# Editing an antibody Fv against the antirestriction protein ArdR

The target is ArdR from Marinobacter, possibly a single domain of it: MNDHTNCIRLAQAWRDDRPQLAGTGFVVVCNDQSCGWINMIRNPECWAPGCIAVGTNGDLWQAMGGNDYDGAARWERITHTTENDQ

The starting antibody Fv is: VH: QVQLQQSGPGLVKPSQTLSLTCGISGDSINDEYYVWNWLRQSPSRGLEWLGRTHLIEPPYNDYAVSMKSRITINPDTSRNQFSLQLNSVTPEDTAVYYCARTPLHFFRSGAFLFDVWGRGTLVTVSS VL: QSVLTQPPSASGTPGQRVTISCSGSSSNIGSNGVNWYQQVPGKPPKLLIYYNNRRASGVSDRFSGSKSGTSASLAISGLQSEDEADYYCEAWDSSLKGAVFGGGTKLTVL

Predicted starting complex, target first:
């Protein structure tokens, strides 16, 4: 539940390959794979529920609601006391 | 209603650069819900994905690992088209080249499908 | 040699059911959705099935797909002469960081 270490690691590896994007936006991680990048939190319907958008400085969002066919209904910011607390 | 129209020379000499263009009608290359791809098909190698361009801000590309050193995909938003350049071609690059569209909806583990395809362009690499 | 393995050919008579297999690995079919394409000679591939078992718009319900482990299957029921084509499976491969395809199956309707 509070273990987002792997998605943060995957997002950093994705950014390391693309220096022009390194300091901005969100790497979207789905099922332990980097799936894409978005410039800001938007368009939850493009992503399956459960995908994690990994921003800079510990900013994490999860695609919530909806279903796999229609996409997610919304992005929700992840707020945890054990890692990446904001 | 979306159609992809490919153009470019069908004969390229070895060591030269293969260049193709894909025009888009019925949609905008800037449509944020789609990603634009190049693929090819040959009898010896079958269908191969070559790379794709993502036109979100800022834009970025992904290339197949095997092609990364030789390939460039360039979008041209003013002409609503995108191009393929493949450097240093050999006869092994002889294939029918396709452009294709990937919808971004329903992403699971990076899986992308190709829902609209161009007609294909045979490119022969021969002296 | 294709990353995904398909039988090179399949055949059936009108009205029969035919199944085309696709075998991969944990880095592709085992972790990602499988798509299927029909290719009539001289034409580009056409999407039939996406994400294992979802039919593309306008595709007959005679076509169905399934996935188990690292293998996938396309089934065509009520076989018709216009089903004679090449069929390709495809999935994203997380190790290669790209889409990978089967070698194709030539379906002959006898």
């Amino acid at each position: 539940m509070n273990d987002h270490t792997n998605c943060i690691r995957l997002a950093q590896a994705w950014r390391d390959d693309r220096p022009q994007l390194a300091g901005t936006g969100f790497v979207v991680v789905c099922n332990d794979q980097s799936c894409g990048w978005i410039n800001m939190i938007r368009n939850p319907e493009c992503w399956a529920p459960g995908c994690i958008a990994v921003g800079t400085n510990g900013d994490l969002w999860q695609a919530m609601g909806g279903n796999d066919y229609d996409g997610a209904a919304r992005w929700e910011r992840i707020t945890h006391t054990t890692e990446n607390d904001q | 209603q979306v159609q992809l129209q490919q153009s470019g020379p069908g004969l390229v000499k070895p060591s030269q650069t293969l260049s193709l263009t894909c025009g888009i009608s019925g949609d905008s290359i800037n449509d944020e819900y789609y990603v634009w791809n190049w693929l090819r098909q040959s009898p010896s190698r079958g269908l191969e994905w070559l790379g794709r361009t993502h036109l979100i801000e800022p834009p970025y590309n992904d290339y197949a690992v095997s092609m990364k050193s030789r390939i460039t995909i360039n979008p041209d938003t003013s002409r609503n088209q995108f191009s393929l350049q493949l450097n240093s071609v050999t006869p092994e690059d002889t294939a029918v080249y396709y452009c294709a569209r990937t919808p971004l909806h329903f992403f699971r583990s990076g899986a992308f499908l190709f829902d609209v395809w161009g007609r294909g362009t045979l490119v022969t690499v021969s002296s | 040699q294709s990353v995904l393995t398909q039988p090179p050919s399949a055949s059936g008579t009108p009205g029969q059911r035919v199944t085309i297999s696709c075998s991969g690995s944990s880095s592709n079919i085992g972790s990602n959705g499988v798509n299927w394409y029909q290719q009539v000679p001289g034409k580009p591939p056409k999407l039939l099935i996406y994400y294992n078992n979802r039919r593309a718009s306008g595709v007959s319900d005679r076509f169905s797909g399934s996935k188990s482990g690292t293998s996938a299957s396309l089934a065509i029921s009520g076989l018709q002469s216009e089903d004679e084509a090449d069929y390709y499976c495809e999935a994203w491969d997380s190790s290669l960081k790209g889409a990978v395809f089967g070698g194709g199956t030539k379906l002959t309707v006898l």

Antibody residues are marked heavy or light and numbered sequentially along each chain, not by an antibody scheme. Residues without a chain label belong to ArdR.

In the starting model, heavy CDR-H2 covers a hydrophobic patch formed by helix residues W14 and L21 and strand residues W37 and I38. Heavy D62 and heavy E32 form salt bridges with R18 and R42, respectively. Heavy CDR-H3 lies along E45 to A48 and reaches the loop at D68, while the light chain meets Q33 and Y69. All structures and binding effects here are computed, and none has been tested experimentally.

1. Heavy N61K replaces a CDR-H2 asparagine that only grazes R18. The mutant ranks lower than the starting design and is dropped. Its pose is uncertain, but a positive charge near R18 could plausibly be repelled.

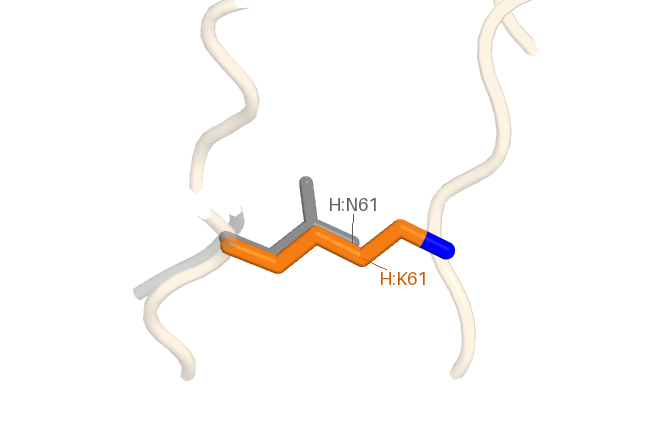
Heavy N61K is laid onto the earlier pose, with the old side chain gray and the new one orange; target residues, blue in close-ups, are too distant to appear here. In every panel, a dashed line is a polar contact in that particular model; the discussion ignores those that don't recur across predictions.

2. Heavy I56Y puts an aromatic ring in CDR-H2, where isoleucine rests against W37 and I38. Predicted binding is weaker, so isoleucine stays. No reliable pose emerges; tyrosine may be too large for the space beside this strand.

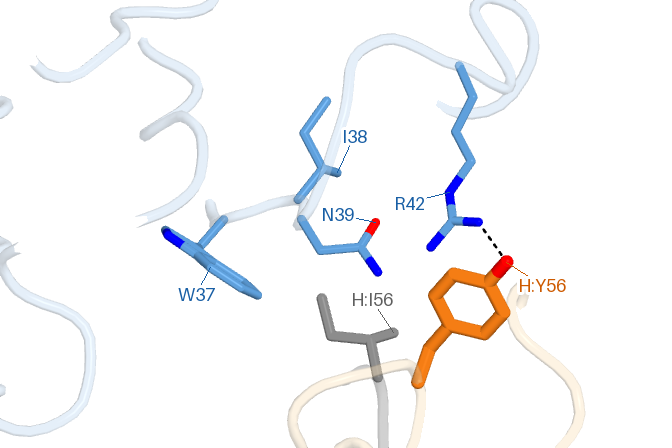
Heavy I56Y is shown with target W37, I38, N39 and R42.

3. Heavy N61I and heavy F107L change the asparagine near R18 and a CDR-H3 phenylalanine that lies against W47. The pair is expected to hurt and is discarded. The model cannot place this mutant with confidence. Losing the aromatic contact or putting a nonpolar group near R18 could be responsible.

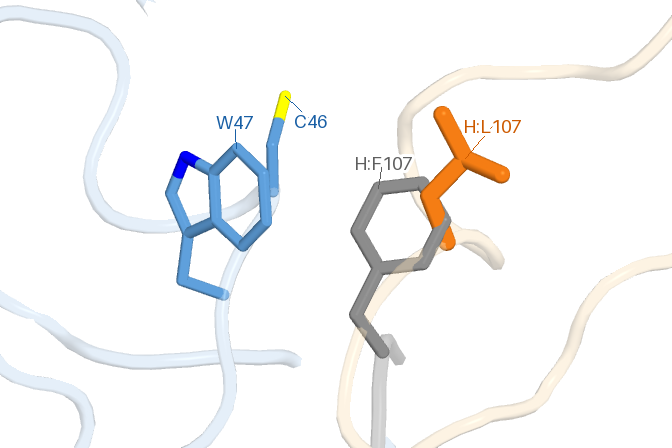
Heavy F107L is shown with target C46 and W47.

4. Light S31T adds a methyl group to a CDR-L1 serine that brushes Q33. This mutant ranks higher and becomes the best design so far. Threonine makes the same faint contact, while light Y51 gains one with D68. The local contacts do not explain the gain, which may reflect a small shift in how the light chain sits.

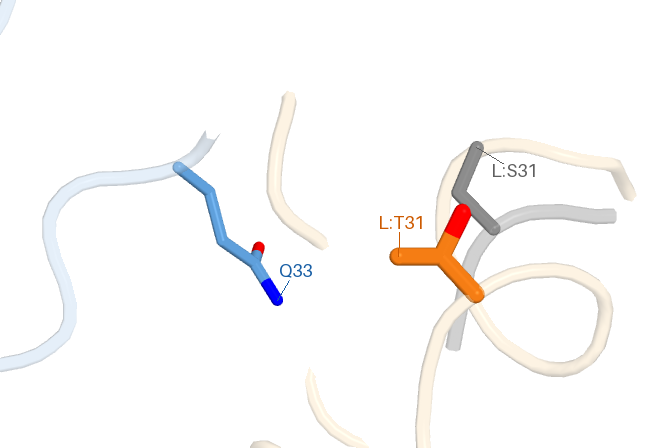
Light S31T is shown beside target Q33.

5. Heavy H105G removes a CDR-H3 side chain that now only skims E45 and C46. The edit is predicted to diminish binding and is not kept. The resulting pose is unreliable, though glycine's flexibility might loosen a loop that histidine helps to shape.

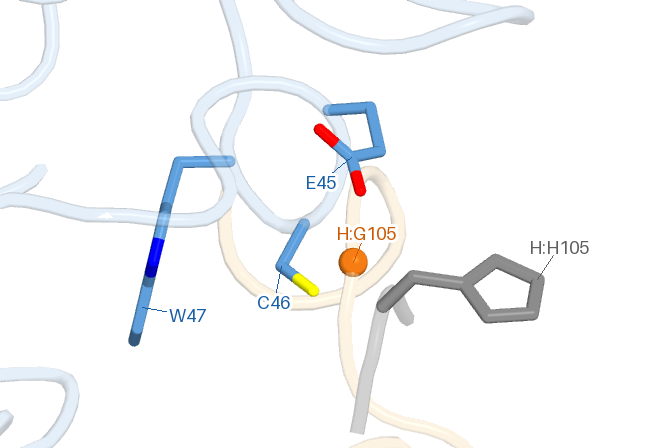
Heavy H105G is shown with target E45, C46 and W47.

6. Heavy I56V and heavy Y60F each trim a CDR-H2 side chain. The isoleucine contacts W37, I38, N39 and R42, and the tyrosine covers W14, L21 and W37 while hydrogen bonding to the W37 backbone. Predicted binding is far weaker, and both edits are dropped. There is no trustworthy pose to inspect. Valine fills less space and phenylalanine lacks the hydroxyl, so either or both could matter, however conservative they look.

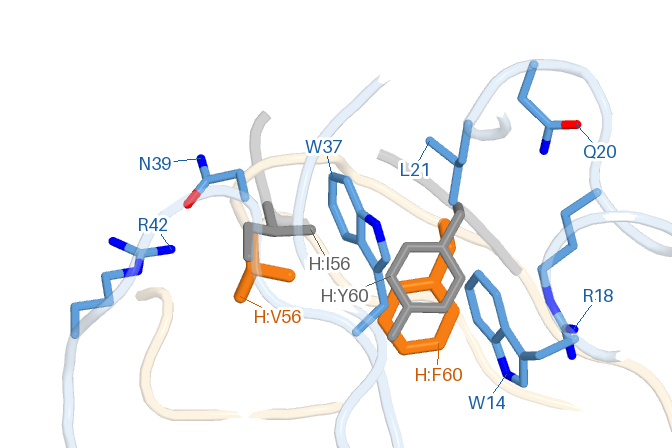
Heavy I56V and Y60F are laid onto the earlier pose near target W14, L21, W37, N39 and R42.

7. Light R54V shortens a CDR-L2 residue that leans on Y69. The ranking is about the same, and arginine is retained. Valine makes no lasting target contact. Heavy N61 gains a backbone hydrogen bond to R18, while heavy Y33, heavy L104 and heavy R108 lose links to N43, C46 and W47, respectively. These changes may offset each other, or the Y69 contact may count for little.

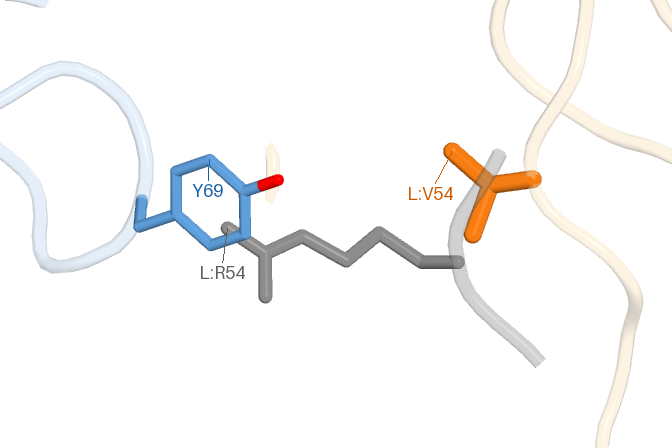
Light R54V is shown beside target Y69.

8. Heavy S109N and light W92R alter both CDR3 loops. The serine now has no stable contact, and the tryptophan just reaches Q33. Together the edits are predicted to boost binding, and both are carried forward. Heavy N109 nestles against C30 and C35, makes a backbone-to-backbone hydrogen bond with C46 and bonds to the A48 backbone. Light R92 contacts C35 and bonds to the S34 backbone, and heavy N61 gains a backbone bond to R18. This network probably outweighs the contacts lost by heavy I56 with R42, heavy L104 with C46 and heavy F107 with W47, but neither edit can be credited alone.

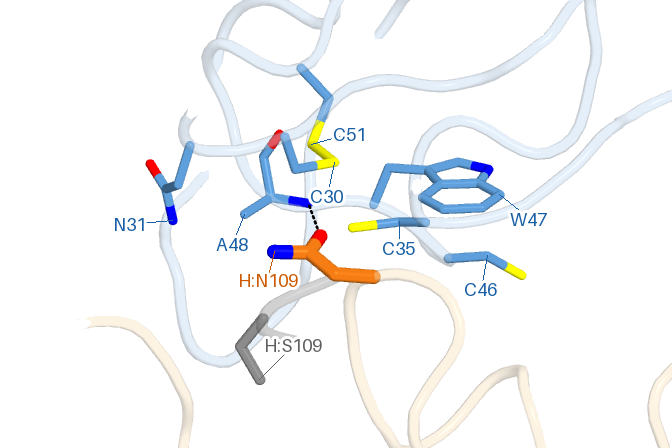
Heavy S109N is shown with target C30, C35, C46 and A48, with the old binder laid onto the new pose.

9. Light R54Y swaps the arginine against Y69 for an aromatic residue. Predicted binding is essentially unchanged, so the edit is not adopted. Tyrosine keeps the Y69 contact. Since valine fares similarly without it, this position appears tolerant.

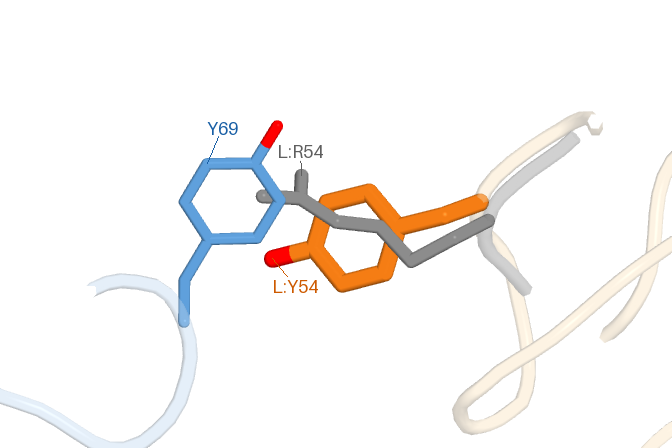
Light R54Y is shown beside target Y69.

10. Heavy R108K keeps a positive charge in CDR-H3, where arginine now hydrogen bonds to the backbones of E45, Y69 and D70 and touches D70 and G71. The mutant ranks far higher and becomes the best design so far. Lysine keeps the E45 and D70 bonds and the contacts with D70 and G71, and also settles against E45 and C46. Light R92 loses its S34 bond. The compact amine may fit between these acidic segments better than arginine's broad guanidinium group.

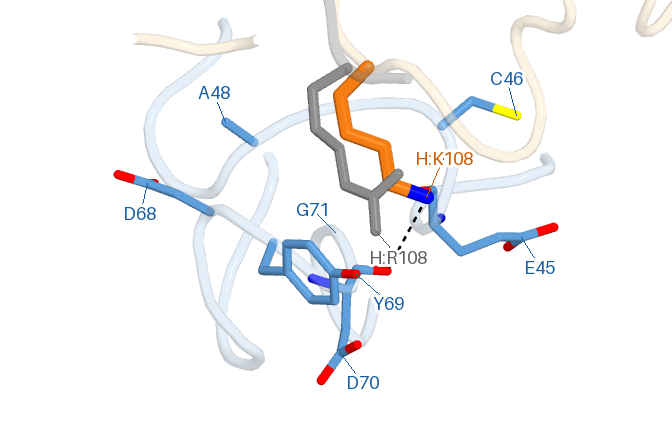
Heavy R108K is shown with target E45, C46, Y69, D70 and G71.

11. Heavy Y33A removes a CDR-H1 ring that touches N43 and C46 and hydrogen bonds to N43. The ranking hardly moves, and tyrosine stays. Alanine has no persistent contact, which suggests that the tyrosine's interactions bring little net benefit.

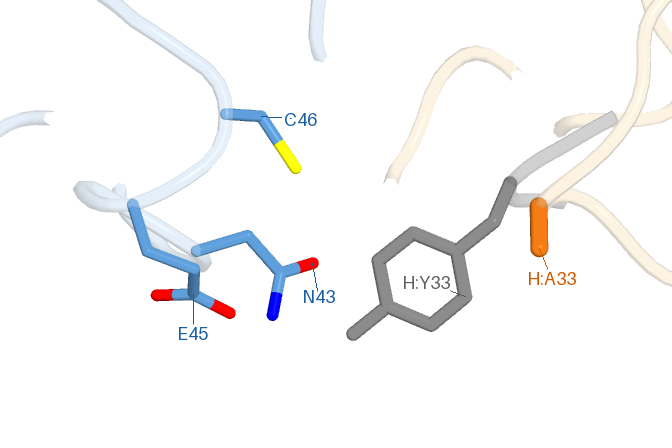
Heavy Y33A is shown with target N43, E45 and C46.

12. Heavy L104W enlarges a CDR-H3 residue in slight contact with C46, while light R92S shortens the arginine lying against C35. The combination is expected to hurt greatly and is rejected. Tryptophan reaches I38, serine loses touch with the target, and heavy Y33 comes away from N43 and C46. Because heavy Y33 seems dispensable, crowding by tryptophan or loss of the arginine is a likelier cause.

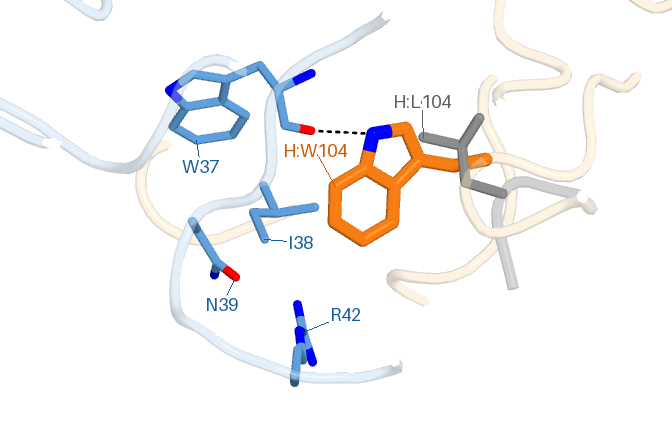
Heavy L104W is shown with target W37, I38, N39 and R42, with the old binder laid onto the new pose.

13. Heavy E57Q neutralizes a CDR-H2 residue whose backbone bonds to N39, and heavy K108Y replaces the lysine bridging E45 and D70. Predicted binding is much weaker, and neither edit is kept. Glutamine preserves the N39 bond and light R92 regains its S34 bond, but tyrosine merely grazes C46 and W47. The lost lysine bridge is the likelier cause, although the glutamate's charge may also matter.

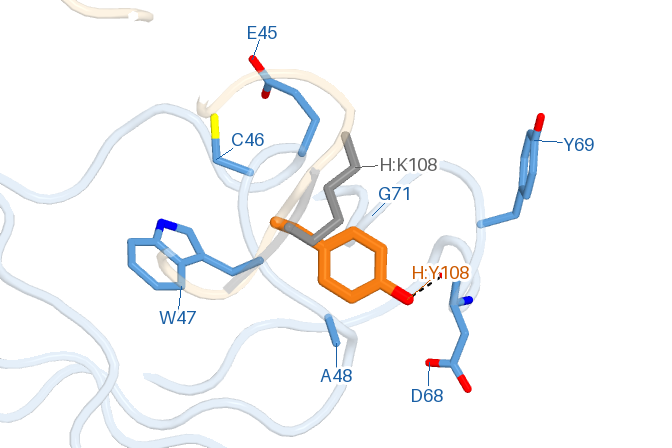
Heavy K108Y is shown with target E45, C46, W47 and G71.

14. Heavy N109W puts a bulky ring where asparagine touches C30 and bonds to the C46 and A48 backbones. The mutant ranks lower, so asparagine remains. Tryptophan bonds to the D68 backbone instead, light Y51 also engages D68, and heavy K108 trades packing against E45 for W47. The ring probably cannot fit the asparagine's niche, and the new contacts seem not to compensate.

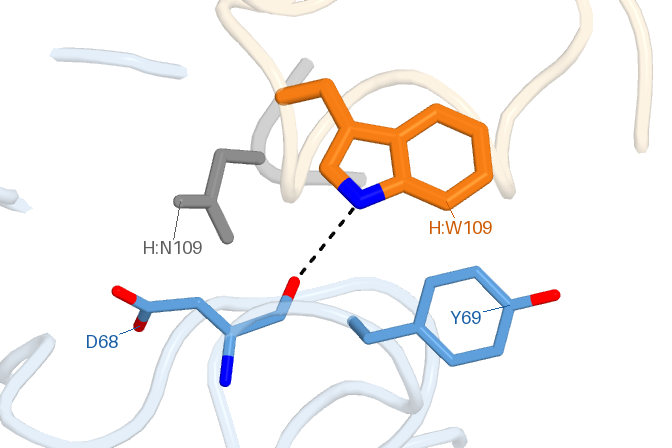
Heavy N109W is shown with target D68 and Y69, with the old binder laid onto the new pose.

15. Heavy E32S removes the CDR-H1 charge paired with R42, and heavy K108Y again replaces the lysine between E45 and D70. The pair is predicted to diminish binding sharply and is set aside. Serine scarcely reaches R42, while tyrosine lies against W47 and A48 and bonds to the D68 backbone. Heavy N109 loses its hold on C30, C46 and A48, though light R92 gains bonds to Q33 and S34. Both mutants containing heavy K108Y fare badly, which implicates that edit without isolating it.

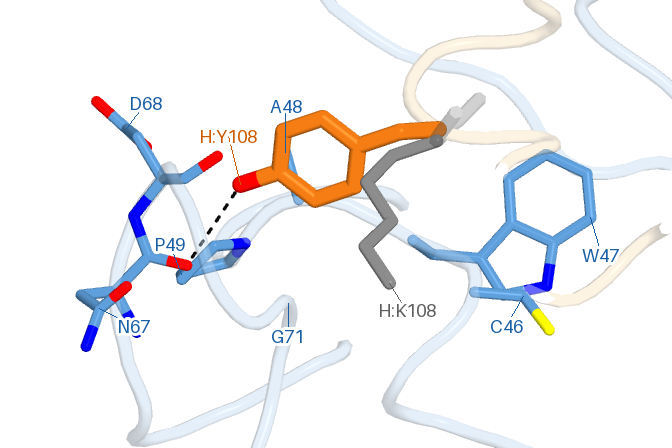
Heavy K108Y is shown with target C46, W47, A48 and D68.

16. Light N32Y enlarges a CDR-L1 residue that hydrogen bonds to Q33. It ranks far lower than the best design so far and is dropped. Tyrosine still bonds to Q33, and the only loss is between heavy Y33 and C46. The contacts do not explain so large a fall, though the added bulk may be hard to accommodate.

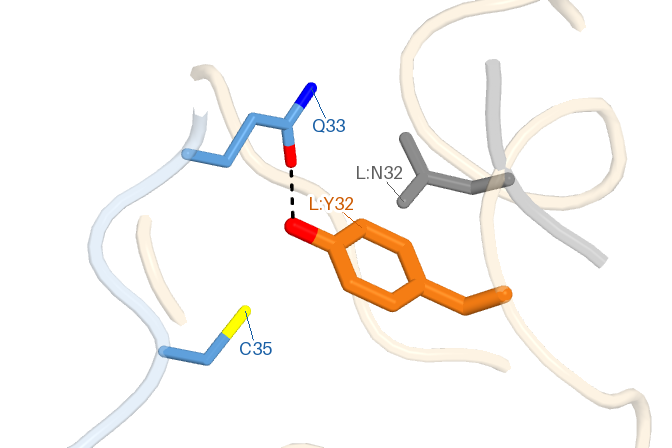
Light N32Y is shown with target Q33 and C35.

17. Heavy H105W and light R54Y replace the histidine skimming E45 and C46 and the arginine against Y69. Predicted binding is far weaker, and both are discarded. Tyrosine keeps the Y69 contact, but tryptophan finds no steady partner. Heavy K108 loses its E45 bond while gaining W47 and the Y69 backbone, heavy N109 gains C35, and heavy N61 loses its R18 bond. Light R54Y alone is neutral in an earlier design, so suspicion falls on tryptophan, which, like glycine, may disturb the loop's shape.

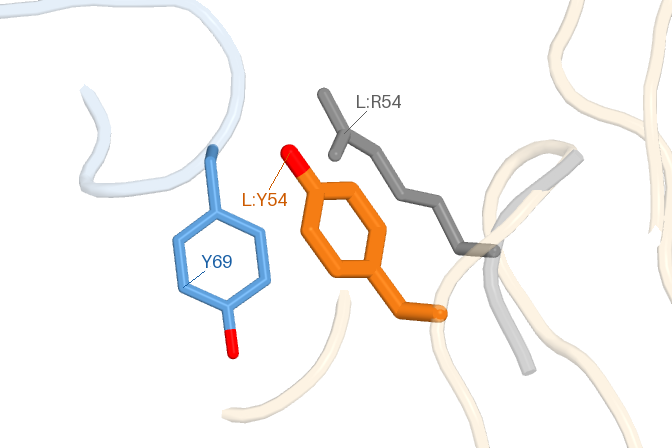
Light R54Y is shown next to target Y69.

18. Heavy P58T replaces a CDR-H2 proline seated against L21 and W37. The edit is expected to hurt substantially, and proline stays. Threonine retains only L21, heavy I56 loses I38, and heavy E57 loses its N39 bond, although heavy K108 gains W47 and heavy N109 gains C35. Proline's ring probably both covers W37 and holds its neighbors in position.

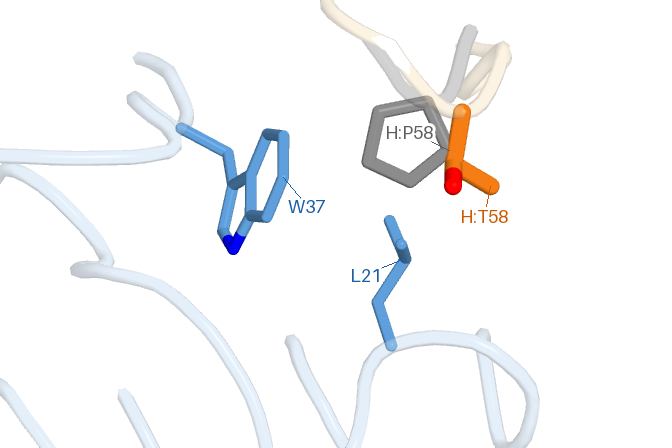
Heavy P58T is shown with target L21 and W37.

The best design overall is mutant 10, which carries light S31T, light W92R, heavy R108K and heavy S109N. It ranks far higher than the start, and its interface is modeled with confidence.

Its sequence is: VH: QVQLQQSGPGLVKPSQTLSLTCGISGDSINDEYYVWNWLRQSPSRGLEWLGRTHLIEPPYNDYAVSMKSRITINPDTSRNQFSLQLNSVTPEDTAVYYCARTPLHFFKNGAFLFDVWGRGTLVTVSS VL: QSVLTQPPSASGTPGQRVTISCSGSSSNIGTNGVNWYQQVPGKPPKLLIYYNNRRASGVSDRFSGSKSGTSASLAISGLQSEDEADYYCEARDSSLKGAVFGGGTKLTVL

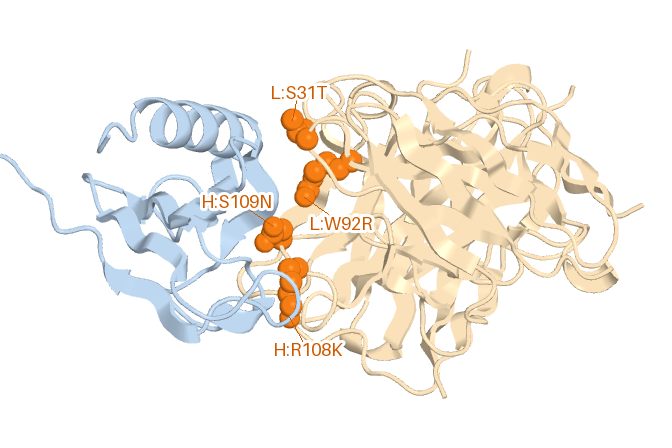
The final complex shows ArdR in pale blue and the antibody in pale orange, with side chains that differ from the start as orange spheres.

The predictions favor a binder that covers the W14, L21, W37 and I38 patch with closely fitted side chains: branched heavy I56, rigid heavy P58 and aromatic heavy Y60 with its bond to the W37 backbone. In CDR-H3 they favor polar residues that engage the target's backbone, above all heavy K108 between E45 and D70, along with the compact heavy N109 at C46 and A48. On the light chain, the preferred design has small polar light T31 and light N32 near Q33, and light R92 against C35, though that arginine's contribution is never isolated. Modeled salt bridges complete the interface, joining heavy E32 to R42, heavy D62 to R18, and heavy K68 and light K97 to D17.

The predictions disfavor large aromatic replacements at heavy 56, heavy 109 and light 32, and probably at heavy 105 and heavy 108. They also argue against glycine at heavy 105, lysine at heavy 61, threonine at heavy 58, and trimming heavy 56 and heavy 60 together. Heavy 33 and light 54 tolerate the replacements tried, even though both touch the target.